Researcher: The binder covers a patch of loops and neighbouring strands on a YokE-like PH domain-containing protein from Carnobacterium.

The target sequence is: MGLMLSEKEILANLEANGLLSSMTESTAVWAQIMPSTGSLVLFGAYAQLAKGSYFILCMEQDKVILLPVHKVTGKINAKKEPIIMPFEELDSVEVGKNALLHKVTFTAGERVMPLKINKFAAGTKWHKNNLEKALAEIEKCQTLVVQQTT

The starting design, an 89-residue minibinder, is: SEKDREELLEFQTAYRDFFLNFAAATGAEEYRELAEVEPSTPEDAEELQRQALRILERRYPKGSPQFEQFHEEIEDFFRVLKKVLRRLQ

A model of the two together, with the target as the first chain:
Amino acid sequence: MGLMLSEKEILANLEANGLLSSMTESTAVWAQIMPSTGSLVLFGAYAQLAKGSYFILCMEQDKVILLPVHKVTGKINAKKEPIIMPFEELDSVEVGKNALLHKVTFTAGERVMPLKINKFAAGTKWHKNNLEKALAEIEKCQTLVVQQTT
Amino acid sequence: SEKDREELLEFQTAYRDFFLNFAAATGAEEYRELAEVEPSTPEDAEELQRQALRILERRYPKGSPQFEQFHEEIEDFFRVLKKVLRRLQ
């Protein structure tokens, strides 16, 4: 029902898309396109996704994975392709935080993906359990992208 | 200030998200109603925390694993929310 998404559902979707790994399993977290951002340009087939859209963000060693979530049901939208953002295509990764959320912006040229990741996601133990590692991998991504663009 | 106004809006969004997730996790529609409130003062947050705990007490026995987990989540979230609202006052 609604916003209660189980870890099993996430892993099943990752497996069905050939994306399941120890990295993606242990880094899966809720992410949302920031509602206050102006015009958004997103990667690939998901260009112009609506502000406030929800995703499950997962990390690999060389790419960021976003699984689209159906905003009415709160389930992963298996009819839509995952968004893949390879690290080598990124120009910058900006990371910031408040007391209640983390902000992560991935940029490739004119394409900008501004995400928020809430620190607290009630009732989803996988989000709480995975958050530290997901953020650590995002920071590694940021460092790698800085090195390849300076 | 404009930075403070933006920060307040971000925290009100996090508050809304928290209780929408809580409604889904517990099946309690009352949390969905709480998600529609916009706390702007520490006193608002104090009252909303009490309401959230009363809803929890009606749904789970005190001492159950679900009660202990959700109680801790409410306490932790509101500890941070109240600090933020005091700073923005």

How are its variants compared?

Modeller: Each is ranked against the running best. All structures and outcomes are computed, not measured.

Researcher: What does Gln69Glu do in the binder's fourth helix?

Modeller: Predicted affinity is essentially unchanged, so the start remains the running best. A neutral amide becomes a negative charge, but neither version has a reliable placement on the target from which to read contacts.

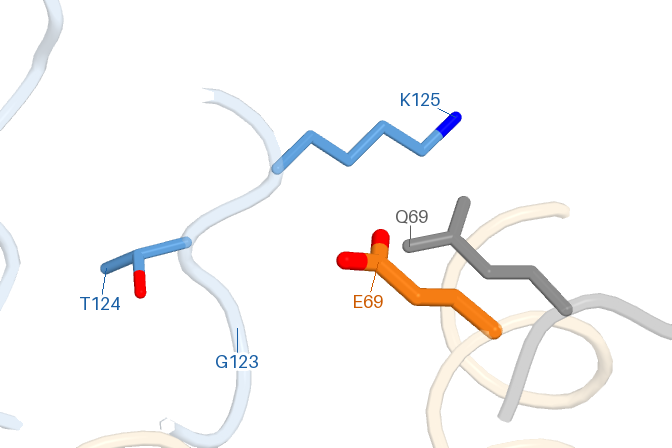
Gln69Glu, with the old side chain in gray, the new one in orange, and target Gly123, Thr124 and Lys125 in blue. Dashes in these pictures mark polar contacts in a single prediction; a bond that most other predictions lack is treated as absent in the text.

Researcher: And Ala14Met, in the first helix?

Modeller: It ranks lower and is dropped. Methionine needs much more room than alanine, though with both poses uncertain, crowding is only a guess.

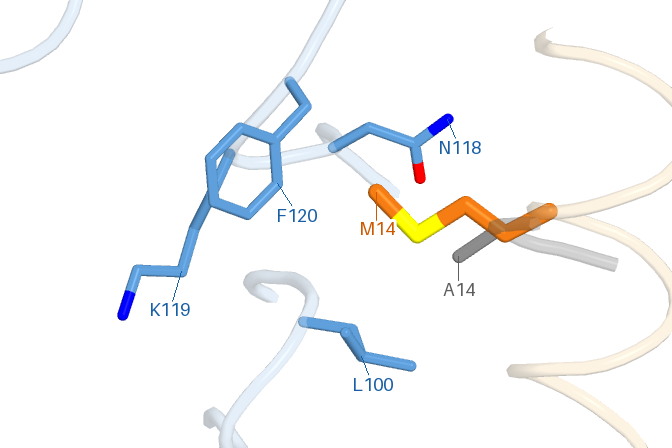
Ala14Met with target Leu100, Asn118, Lys119 and Phe120.

Researcher: What about Leu81Met in the fourth helix?

Modeller: It ranks about level, and leucine stays. Its placement is uncertain, and the more flexible methionine, also hydrophobic, finds no consistent partner on the target.

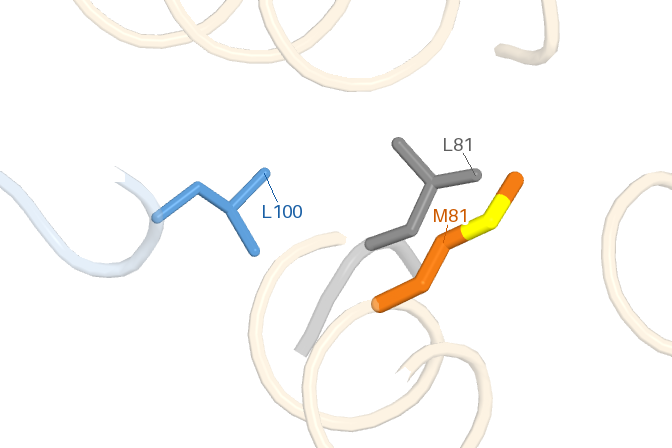
Leu81Met with target Leu100.

Researcher: How does Glu10His fare in the first helix?

Modeller: It gives a predicted loss. Trading a negative charge for a mostly neutral ring may matter, but neither complex is defined well enough to tell.

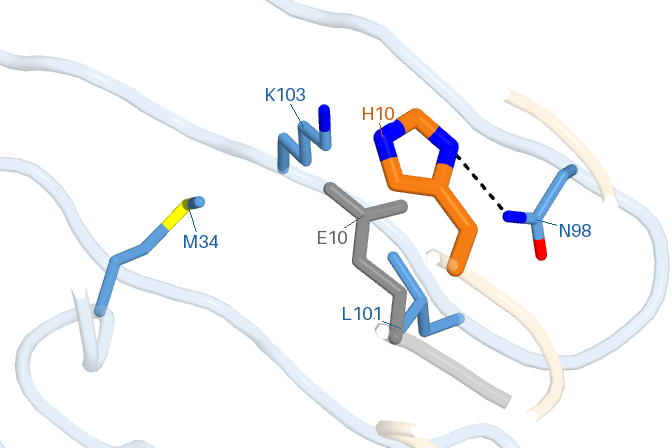
Glu10His with target Met34, Asn98, Leu101 and Lys103.

Researcher: And Phe70Ile in the fourth helix?

Modeller: Predicted affinity is lower. There are no dependable contacts to compare, although isoleucine branches next to the backbone, which may suit the helix less well.

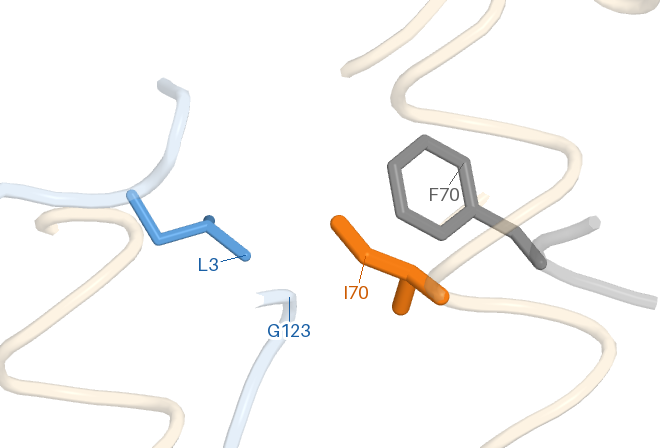
Phe70Ile with target Leu3 and Gly123.

Researcher: What happens with Asp76Val, further along that helix?

Modeller: It is expected to reduce affinity. A small hydrophobic group replaces an acid, but both poses are unresolved, leaving the cause open.

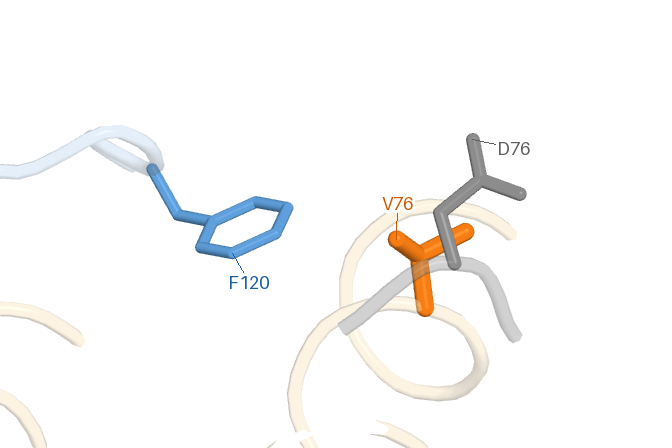
Asp76Val with target Phe120.

Researcher: And Val80Gln, one turn on?

Modeller: That ranks lower too. The position may prefer a compact hydrophobic side chain to a polar one, though neither model offers trustworthy contacts.

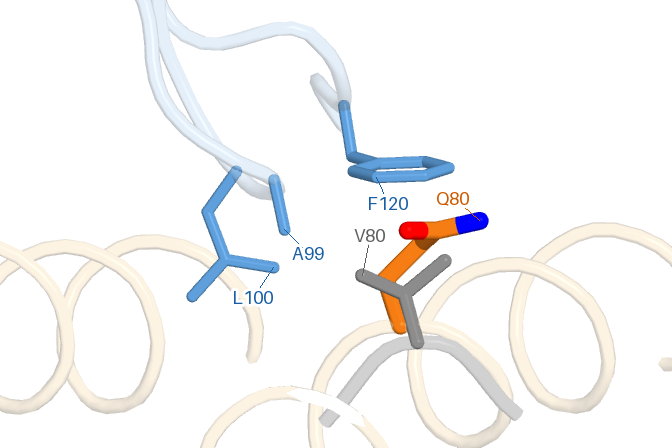
Val80Gln with target Ala99, Leu100 and Phe120.

Researcher: Back in the first helix, what does Asn21Ile do?

Modeller: The result is a predicted loss, so the start is still the running best. A polar amide gives way to a branched hydrocarbon, with the docking uncertain before and after.

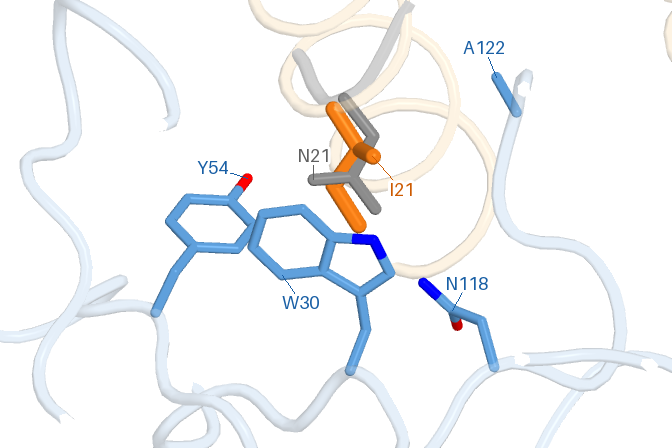
Asn21Ile, with the old binder laid onto the new pose, and target Trp30, Tyr54, Asn118 and Ala122.

Researcher: What about Ala24Arg, near that helix's end?

Modeller: Predicted affinity is higher, and this becomes the running best. Arginine offers reach, positive charge and hydrogen-bond donors. Still, the alanine version has no reliable pose and the arginine holds no consistent target contact here, so contacts do not explain the gain.

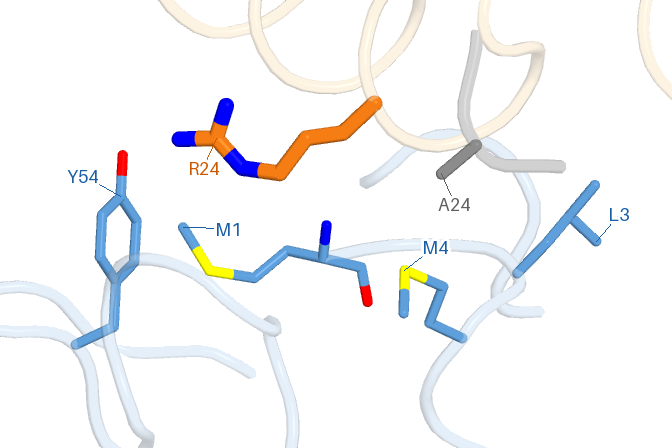
Ala24Arg with target Met1, Leu3, Met4 and Tyr54.

Researcher: With Arg24 carried forward, how does Thr13Val fare in the same helix?

Modeller: It ranks lower. Threonine grazes target Lys116, while valine, with a methyl in place of the hydroxyl, brushes both that residue and target Ser36. Elsewhere, binder Ala25 loses its packing against target Ala122, as does binder Asp76 against target Phe120, which may account for the drop.

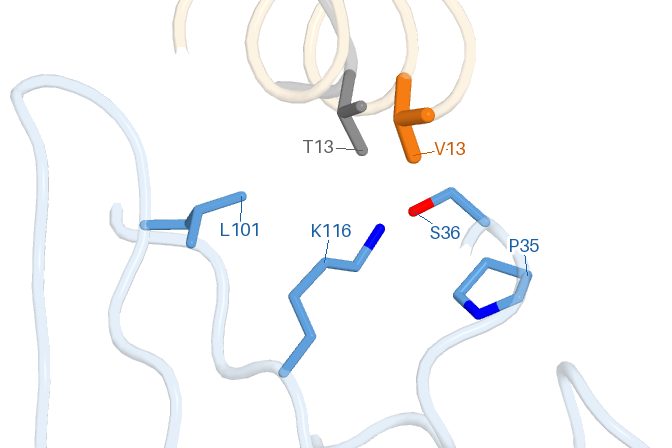
Thr13Val with target Pro35, Ser36, Leu101 and Lys116.

Researcher: And Phe22Met, also in the first helix?

Modeller: This substitution is expected to enhance affinity and joins Arg24 in the running best. Both side chains rest against target Ala122. With methionine, binder Phe18 and Asn21 also meet that alanine, while binder Ala25 leaves it. A flexible chain may let the helix settle against this loop more easily than a rigid ring does.

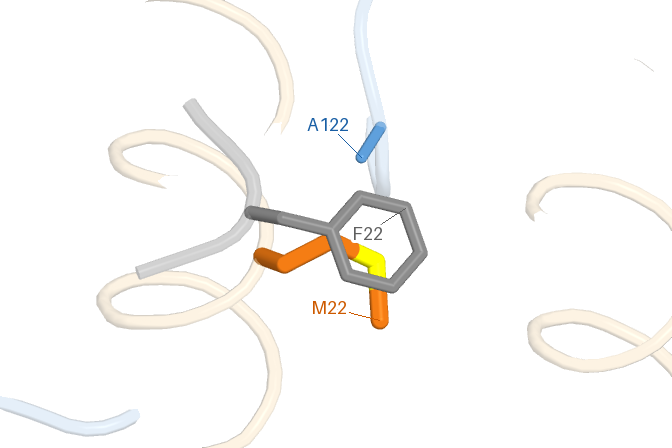
Phe22Met with target Ala122.

Researcher: What does Asn21Thr do next door?

Modeller: Predicted affinity is lower, so asparagine stays. Either residue lies against target Ala122, but binder Phe18 loses its contact there, while binder Asp17 gains one with target Asn118. Threonine and the earlier isoleucine both branch beside the backbone, so that shape may be unwelcome here.

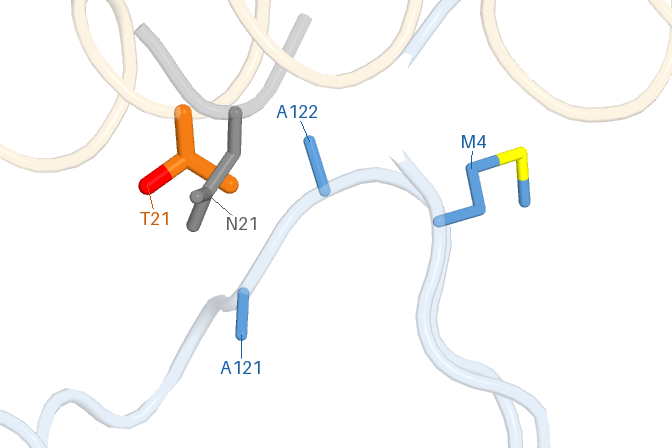
Asn21Thr with target Met4, Ala121 and Ala122.

Researcher: How about Phe11Ala, earlier in the first helix?

Modeller: It brings a large predicted gain and is carried forward with Met22 and Arg24. Phenylalanine presses against target Leu100, whereas alanine only skims it. Binder Leu81 now packs against that leucine, and binder Asp17 against target Asn118. The bulky ring may have been keeping both helices from seating closely.

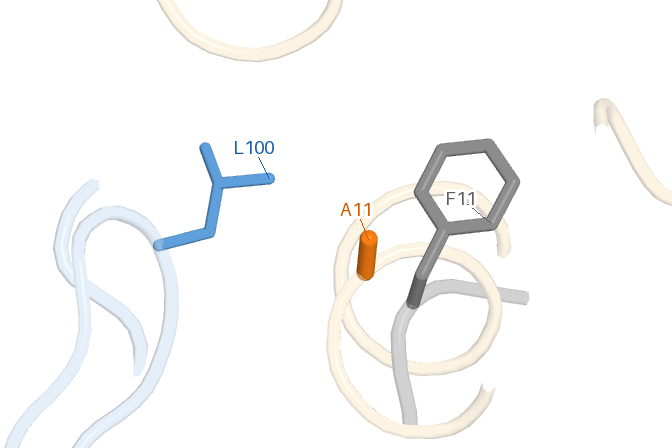
Phe11Ala with target Leu100.

Researcher: And the neighbouring substitution Glu10Gln?

Modeller: The ranking hardly moves, and glutamate is retained. Both residues hydrogen-bond to target Asn98 and lie against target Lys103. Glutamine gives up the salt bridge to that lysine but adds packing against the asparagine. Given the earlier histidine trial, shape and hydrogen bonding may count for more than charge.

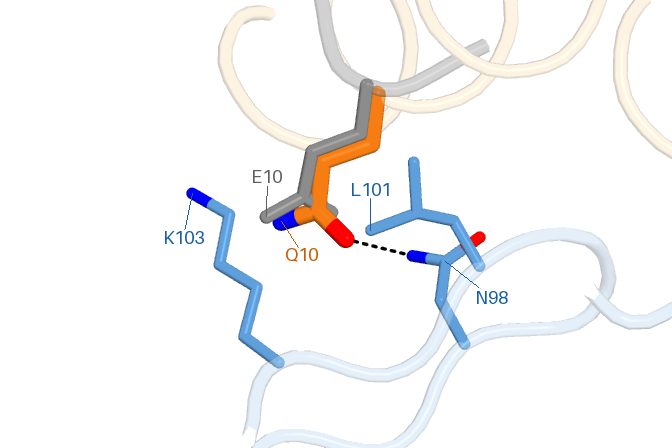
Glu10Gln with target Asn98, Leu101 and Lys103.

Researcher: What happens with Phe18Ser in that helix?

Modeller: Predicted affinity is far lower, and the running best stands. Phenylalanine packs against target Phe120, which the small, polar serine scarcely reaches. Binder Asn21 also loses target Ala122, and binder Arg24 loses contacts it has by now acquired: packing against target Met4 and a hydrogen bond to the backbone of target Thr73. Binder Ala25 and Phe70 pick up target Ala122, apparently without compensating. The ring probably anchors this part of the helix.

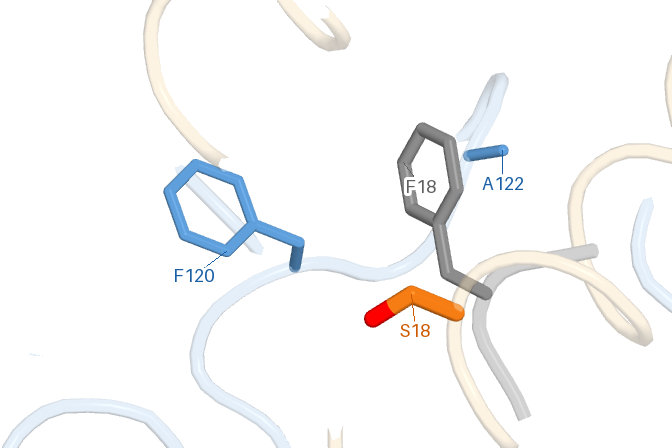
Phe18Ser with target Phe120 and Ala122.

Researcher: And Phe70Leu in the fourth helix?

Modeller: Predicted affinity is about the same, so phenylalanine remains. Each makes only glancing contact with target Gly123, suggesting that the ring is dispensable. Leucine suits helices better than isoleucine, which might explain their different outcomes, though those trials have different backgrounds.

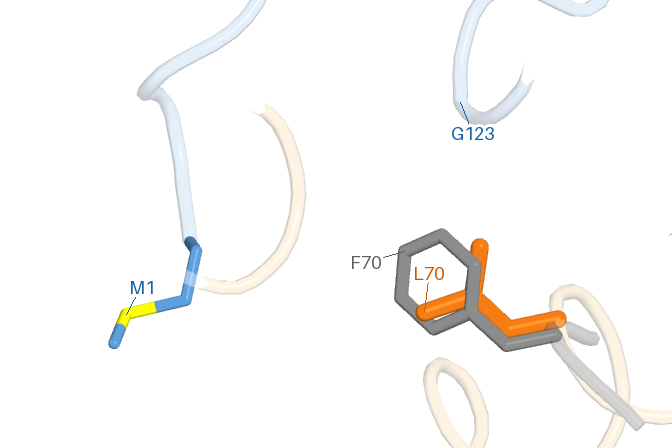
Phe70Leu with target Met1 and Gly123.

Researcher: Which design is best overall?

Modeller: The one combining Phe11Ala, Phe22Met and Ala24Arg. It ranks far higher than the start, and its interface is predicted with confidence.

Its sequence is: SEKDREELLEAQTAYRDFFLNMARATGAEEYRELAEVEPSTPEDAEELQRQALRILERRYPKGSPQFEQFHEEIEDFFRVLKKVLRRLQ

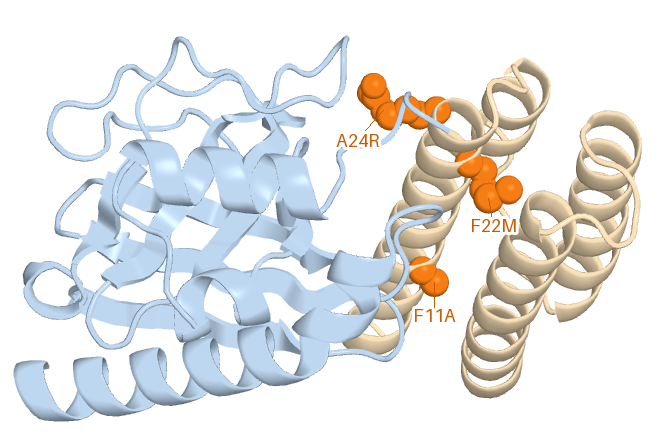
The final complex, with the target pale blue, the binder pale orange, and the side chains from Phe11Ala, Phe22Met and Ala24Arg as orange spheres.

Researcher: What does this target want from a binder?

Modeller: The predictions favor two helices laying hydrophobic side chains over target Leu100 and Phe120. From the first, binder Phe18 meets target Phe120, and the small binder Ala14 fits against target Leu100 and Leu101. From the fourth, binder Phe77 and Val80 cover both target Leu100 and Phe120, with binder Leu81 on the former and binder Asp76 on the latter. Binder Asn21, Met22 and Glu73 gather around target Ala122.

Polar side chains line the edges. Binder Glu10 pairs with target Asn98 and Lys103, though glutamine serves about as well. Binder Asp17 forms a salt bridge with target Lys116 and a hydrogen bond with target Asn118. The target's loop backbone offers further hydrogen bonds, at Lys71, Val72 and Thr73 for binder Arg24 and at Gly123 for binder Glu73. The roles of binder Asp17, Glu73 and Phe77 rest on modelled contacts alone.

On the binder, the predictions favor small residues at 11 and 14, an aromatic ring at 18, a flexible hydrophobic chain at 22 and arginine at 24. They disfavor valine at 13 and branching beside the backbone at 21. With less structural support, they also disfavor histidine at 10, isoleucine at 70, valine at 76 and glutamine at 80. Above all, they argue against placing a bulky ring at 11 or losing the one at 18.